# Editing a nanobody against a DUF2147 domain-containing protein

The target is a DUF2147 domain-containing protein from Sphingomonadaceae.

Target sequence: MAMGRLWAALALLATAANVPVPQPEGRQPQGLWLGPHNNVAVRTGPCGDRLCGWIVWADREAQADARDGGTARLVGTELLEDYRAEGKGQWRGTVFVPDLGRRFSSQISQLSPGQLRVKGCILGGLICKSQLWTRIERLPGQS

Starting nanobody, numbered sequentially along the chain: QVQLQESGGGLVQPGGSLRLSCAASGTDYVLFWMGWYRQAPGKERELVASILSDVITKYAESVEGRFTISRDNVKNTLYLQMNSLKPEDTAMYYCRDKDSGSWGQGTQVTVSS

Predicted complex (target, then binder):
């Protein structure tokens, strides 16, 4: 009888251990993100059961760069295509690079609530480059 | 703080050749994505050629087959070999690091008889 109360007290000490097991990193990094050169903003959101991202703002230089690569309308272009959750704050999919007119395999890592790492790779993953994208609350130039 | 310095511009006759160089400094690593741009008087700056990690090159249609972009990773230097030059190639030529967004100050190329 008294032994069961001691176990209940130990269970109360384990209430901090009842902190939910960290969710699989299947949660999508939704929001508005500014690229590392402050010249492109991307809105991320669901596309079916996946994560996608569309360019919602770009400066004049970014739009010119995209035209050079064959993309006539940069705003509205899907930049992040069909990303699937891989756990631990990571997503894998395809990134479109308008300046090259090319698509690459890609990984997104959410480093913090305000930062994404977007990684693109060529040659089957042999050569990769990463960018840091910063969460923003409103588009550049909005008052 | 990447700094870019172009050289190799000059005056040349139609049909001639020039080789532009862009020396990069202020970084300890090889620049990954670079390009050459040009701007003629009264026109917007346009892409001439770009190179991604020695693997992917892109050329403006107007220079394809005449110009060659290349790089020397030991010297951290970007090159543009310009052959069969035409008067319409006359412009200020700029080197750009696409990763940092840095621009060089430019080198003038003038093609006239």

All structures and binding effects here are computed rather than measured, and may be mistaken.

## Methionine in place of Phe32, glutamate in place of Asp99

This mutant, with methionine at 32 in CDR1 and glutamate at 99 in CDR3, is predicted to weaken binding greatly. In the starting design, our first parent, Phe32 rests against target Ile127 and Lys129. The binder's Asp99 forms a salt bridge with that same lysine and a backbone hydrogen bond to target His37. The mutant cannot be placed reliably on the target. Losing a rigid ring or lengthening the acid could each disturb the fit around the lysine, and we cannot separate them.

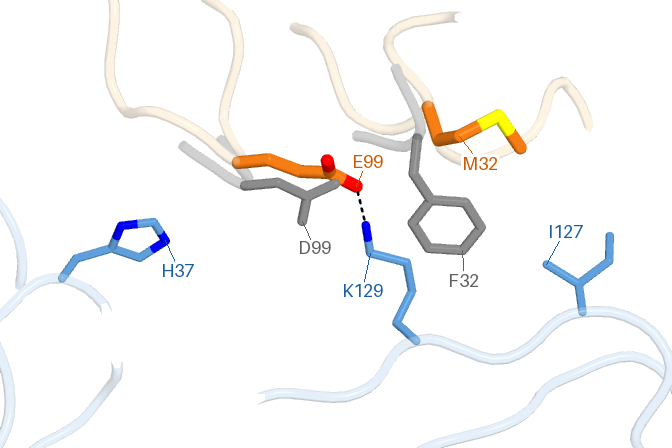
Methionine at 32 and glutamate at 99 near target His37, Ile127 and Lys129, with old side chains gray, new ones orange and target residues blue. In every panel, a dashed line is a polar contact in that particular model; the text counts only contacts that most of the models share.

## Proline in place of Val30, glycine in place of Asp54, glutamine in place of Ser100

Together these edits, one in each CDR, are expected to help, and the mutant becomes the parent. None of the new residues holds a steady contact. Of the old ones, only Ser100 grazed the target, at His37. Binder Val55 even loses its packing on target Ile122. Proline and glycine may change the shapes the loops prefer, but the contacts do not explain the gain.

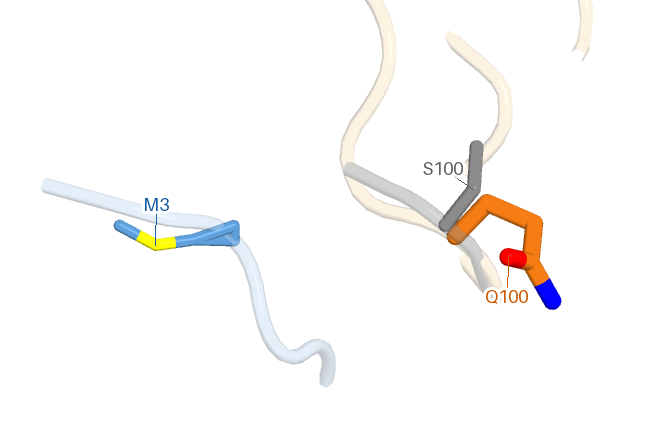
Glutamine at 100 near target Met3, with the old binder laid onto the new pose.

## Tryptophan in place of Arg96, tyrosine in place of Lys98, valine in place of Gly101

These CDR3 edits are predicted to hurt badly, and no dependable pose emerges. In the parent, Arg96 pairs with Glu61 and Asp65 in a helical part of the target, despite lying near the like-charged target Arg5. The backbone of binder Lys98 hydrogen-bonds to Arg5, which binder Gly101 just brushes. Removing positive charge opposite an acidic surface is a plausible cause, though added bulk could also matter.

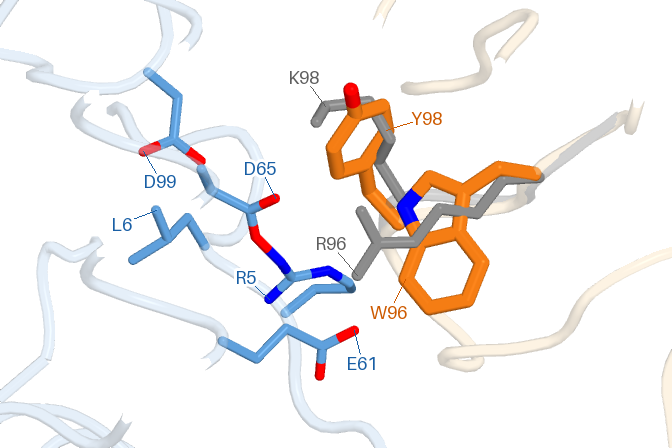
Tryptophan at 96 and tyrosine at 98, laid onto the parent's pose, near target Arg5, Glu61, Asp65 and Asp99.

## Glycine in place of Ser53

This CDR2 edit is predicted to leave binding about the same, so the parent stays. Serine and glycine both only skim target Ile122 and Ile127, suggesting that the hydroxyl adds little beside these nonpolar side chains.

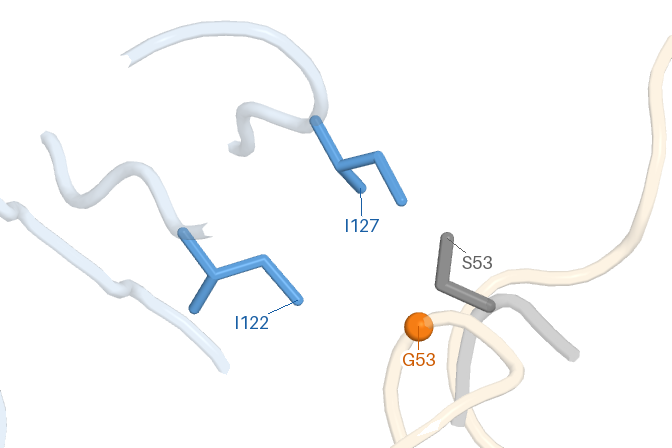
Glycine at 53 beside target Ile122 and Ile127.

## Tyrosine in place of Ile56

Tyrosine at this CDR2 position is expected to weaken binding sharply. Ile56 lies against Arg102 and Phe104, both strand residues of the target, whereas the mutant has no trustworthy pose. The site may suit a compact, branched hydrocarbon better than a long ring with a polar tip.

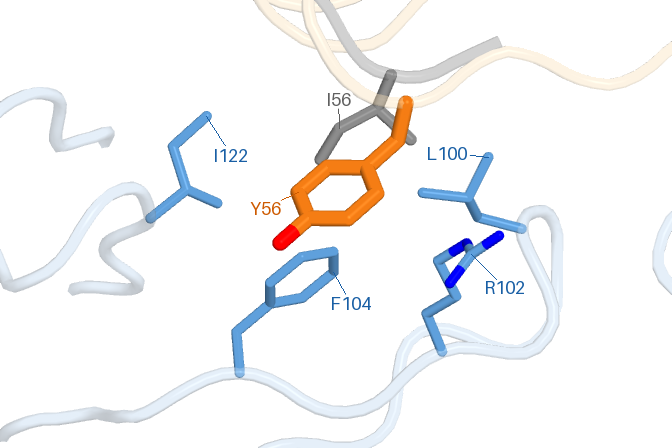
Tyrosine at 56 among target Leu100, Arg102, Phe104 and Ile122.

## Glutamate in place of Tyr29

This CDR1 edit is predicted to strengthen binding and is carried forward. Neither residue makes a lasting target contact, although elsewhere the binder's framework Trp103 gains a hydrogen bond to target Glu61. The benefit may be indirect, through charge or loop shape.

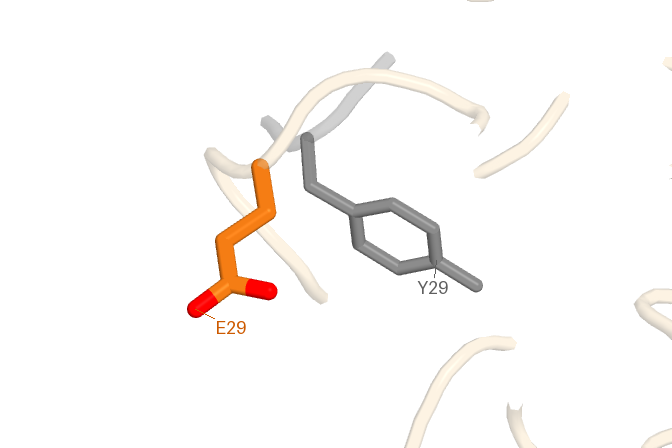
Glutamate at 29, with no target residue close enough to draw.

## Glutamine in place of Ser53, asparagine in place of Ser102

The pair is expected to hurt and is dropped. In CDR2, Gln53 packs against target Ile127, as serine does in this parent. In CDR3, neither residue at 102 engages the target. The losses appear elsewhere: binder Lys98 gives up its salt bridge to target Asp99, and binder Trp103 its hydrogen bond to target Glu61. Either edit might have unsettled these polar contacts.

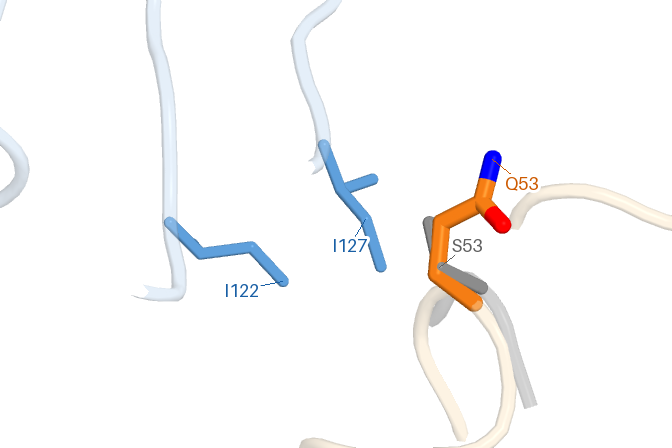
Glutamine at 53 beside target Ile122 and Ile127.

## Phenylalanine in place of Asp97

A large loss of binding is predicted for this CDR3 edit. Asp97 has no steady target contact, yet replacing it leaves the docking uncertain. It sits between the binder's Arg96 and Lys98 and may help shape the loop that presents them. A residue can matter without touching the target.

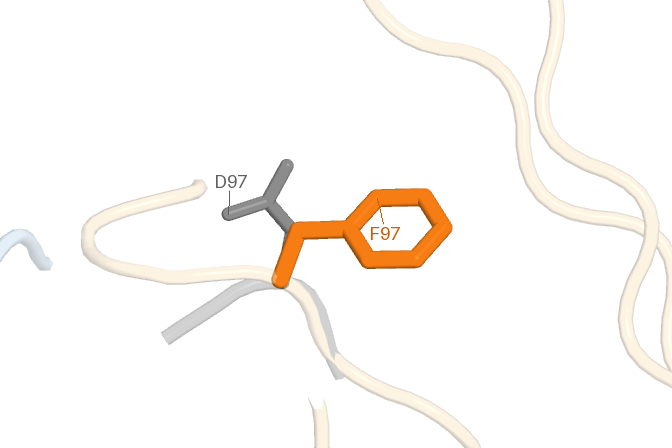
Phenylalanine at 97, laid onto the parent's pose, with no target residue close enough to draw.

## Tyrosine in place of Trp33, glycine in place of Val55

These edits are expected to hurt severely. Trp33, in CDR1, covers target Val97, Asp99 and Leu100, while Val55, in CDR2, leans on target Leu123. The mutant finds no convincing pose. Both edits remove nonpolar surface from a contact, so either or both could be responsible.

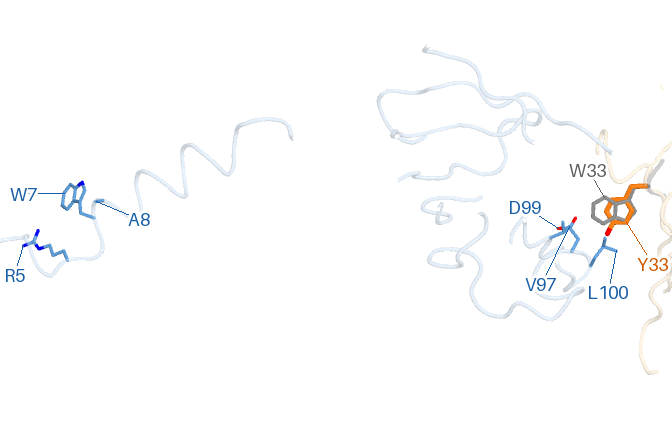
Tyrosine at 33 near target Val97, Asp99 and Leu100.

## Asparagine in place of Phe32, phenylalanine in place of Leu52

This combination is predicted to weaken binding by a wide margin, with no reliable placement on the target. The parent's Phe32 packs against target Lys129, and its CDR2 residue Leu52 lightly touches target Leu100 and Ile122. Asparagine offers little nonpolar surface to the lysine's hydrocarbon stem, and a ring at 52 may crowd its neighbors. Neither effect is isolated here.

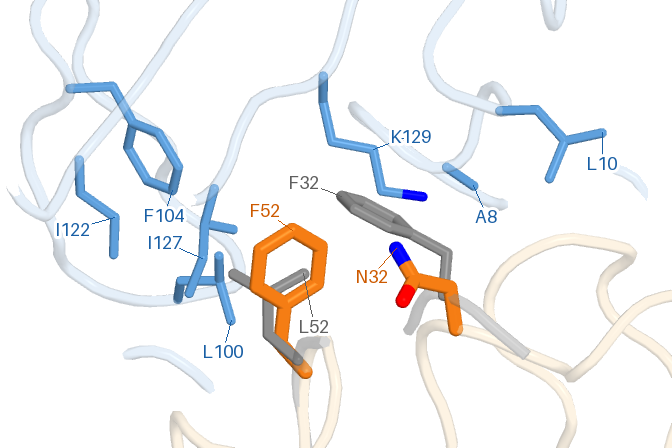
Asparagine at 32 and phenylalanine at 52 near target Leu100, Phe104, Ile122, Ile127 and Lys129.

## Glutamine in place of Gly101

Glutamine at this CDR3 position is expected to help, giving a new parent. Glycine made no steady contact, while glutamine reaches His37 in a target loop. The binder's pose also shifts, so the gain could come from the new contact, the new seating or a less flexible backbone.

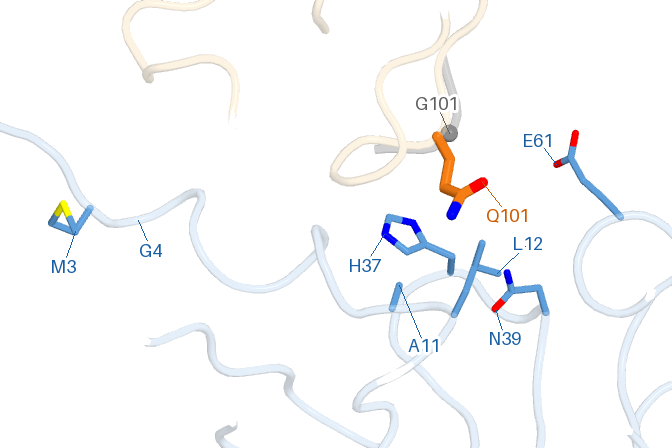
Glutamine at 101 near target His37, Asn39 and Glu61.

## Tryptophan in place of Gln100

This CDR3 edit is predicted to weaken binding and is not kept. Despite its size, tryptophan only grazes target His37, just as glutamine did, and binder Ser53 loses its packing on target Ile127. The ring apparently finds no pocket and may nudge the binder out of position.

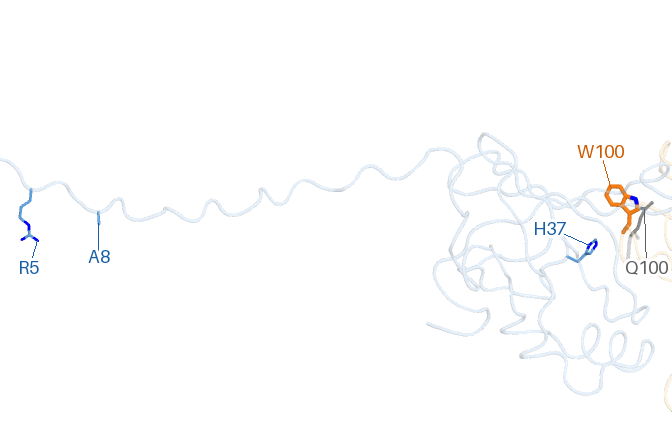
Tryptophan at 100 near target Arg5, Ala8 and His37.

## Serine in place of Gln101

Little change in binding is expected from serine here, and the parent keeps glutamine. The contact with target His37 fades to a light touch, the pose moves, and binder Ser53 no longer packs against target Ile127. Since these losses cost so little, glutamine's advantage over glycine probably does not rest on histidine packing alone.

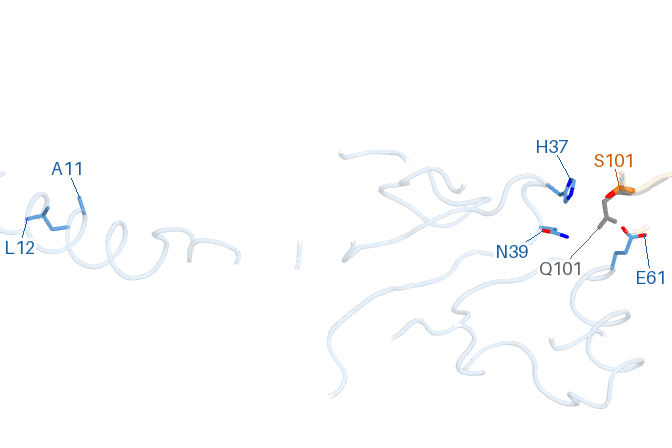
Serine at 101 near target His37, Asn39 and Glu61.

## Glutamate in place of Gln100

This edit is predicted to make no real difference and is not adopted. Both side chains just brush target His37, while the binder's Lys58 picks up a contact with target Gly69. Position 100 seems to tolerate added charge better than added bulk.

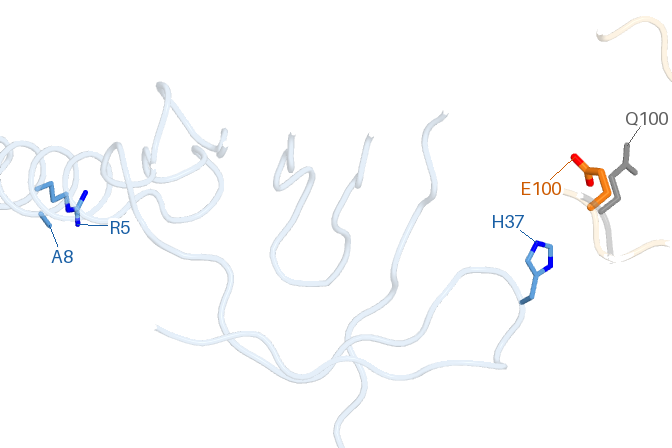
Glutamate at 100 near target Arg5, Ala8 and His37.

## Phenylalanine in place of Arg96

On its own, this CDR3 edit is expected to hurt greatly. Arginine forms salt bridges with target Glu61 and Asp65, which a neutral ring cannot do, and the mutant has no credible pose. Along with the earlier mutant carrying tryptophan here, this suggests that the acidic patch needs a positive partner.

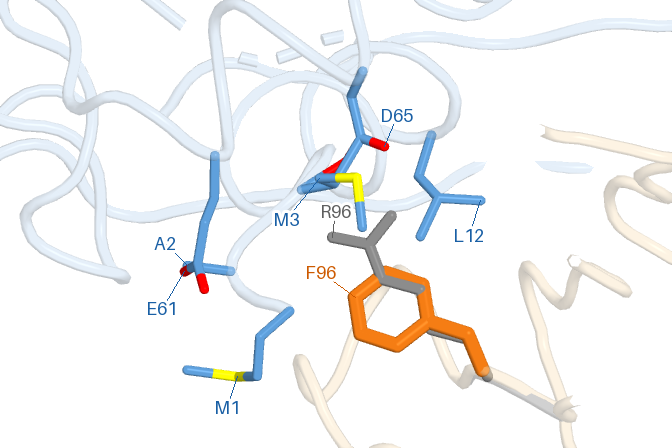
Phenylalanine at 96 near target Glu61 and Asp65.

## Tyrosine in place of Phe32

Adding this single hydroxyl in CDR1 is predicted to weaken binding markedly. Phenylalanine lies against target Ile127 and Lys129, but tyrosine keeps no steady contact, and a new contact between binder Lys58 and target Gly69 does not compensate. The site may have no room or partner for a polar tip. The mutants with methionine and asparagine here also fit a preference for phenylalanine, though each carried another edit.

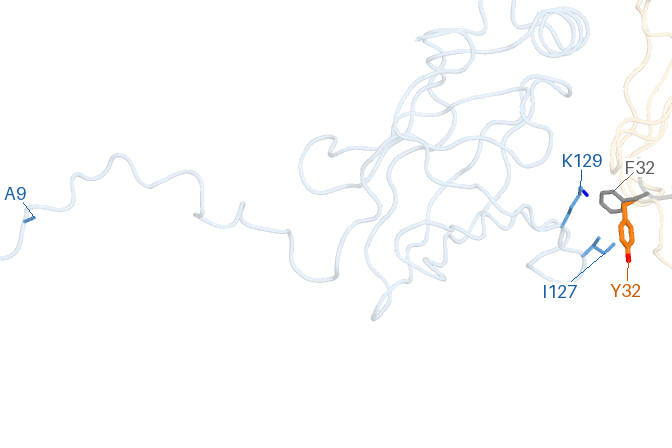
Tyrosine at 32 near target Ala9, Ile127 and Lys129.

## Leucine in place of Ser50, glycine in place of Ser53

These CDR2 edits are predicted to strengthen binding, and both are kept. Ser50 had no steady contact, whereas leucine packs against target Leu100. Position 53 goes from packing on target Ile127 to skimming it and Ile122. As the pose shifts, binder Phe32 gains contact with target Cys128, and binder Lys58 with target Gly69 and Leu100. Glycine at 53 alone was neutral in an earlier parent, which points toward the new leucine-to-leucine packing, but Leu50 is never tried alone.

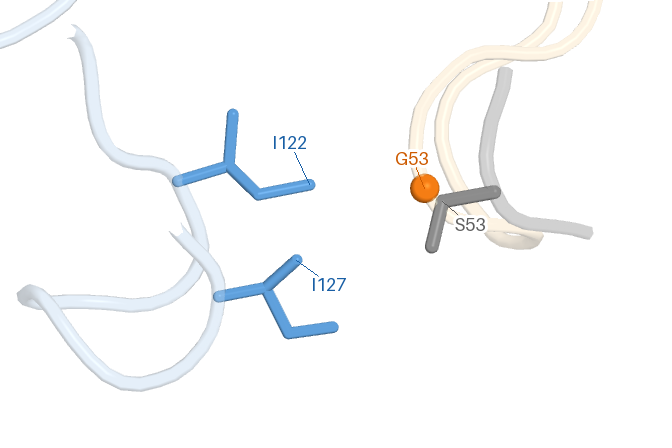
Glycine at 53 beside target Ile122 and Ile127.

## The resulting design

That last mutant is the best overall, with a confidently modelled interface and much stronger predicted binding than the start. It carries Glu29, Pro30, Leu50, Gly53, Gly54, Gln100 and Gln101.

Final nanobody: QVQLQESGGGLVQPGGSLRLSCAASGTDEPLFWMGWYRQAPGKERELVALILGGVITKYAESVEGRFTISRDNVKNTLYLQMNSLKPEDTAMYYCRDKDQQSWGQGTQVTVSS

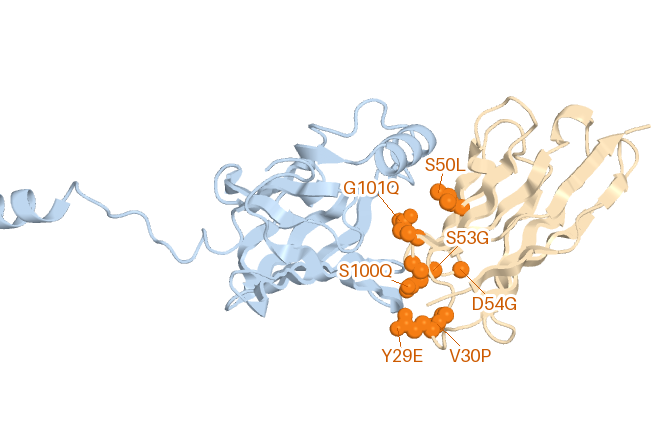
The final complex, with the target pale blue, the binder pale orange and the side chains that differ from the start as orange spheres.

## What this target wants from a binder

The predictions favor closely fitted nonpolar side chains against the target's strands and neighboring loops. Binder Phe32 meets target Ile127, Cys128 and Lys129, and binder Ile56 meets target Arg102, Phe104 and Ile122. The binder's Trp33, Leu50 and Leu52 gather around target Leu100, while its Val55 covers target Leu123. The evidence is clearest at 32 and 56, where single edits test the fit.

They also favor complementary charges. Binder Arg96 pairs with target Glu61 and Asp65, supported in the final model by Lys98, which bridges target Asp65 and Asp99, and framework Arg45, which bridges target Glu61. Target Lys129 takes acidic partners: the binder's Asp99 and, in this last pose, Glu29. Near target His37, glutamine or glutamate suits binder position 100, and glutamine or serine suits 101.

The predictions argue against tyrosine at binder positions 32 and 56, and against aromatic rings at 96, 97 and 100, even where the existing residue makes little or no contact with the target.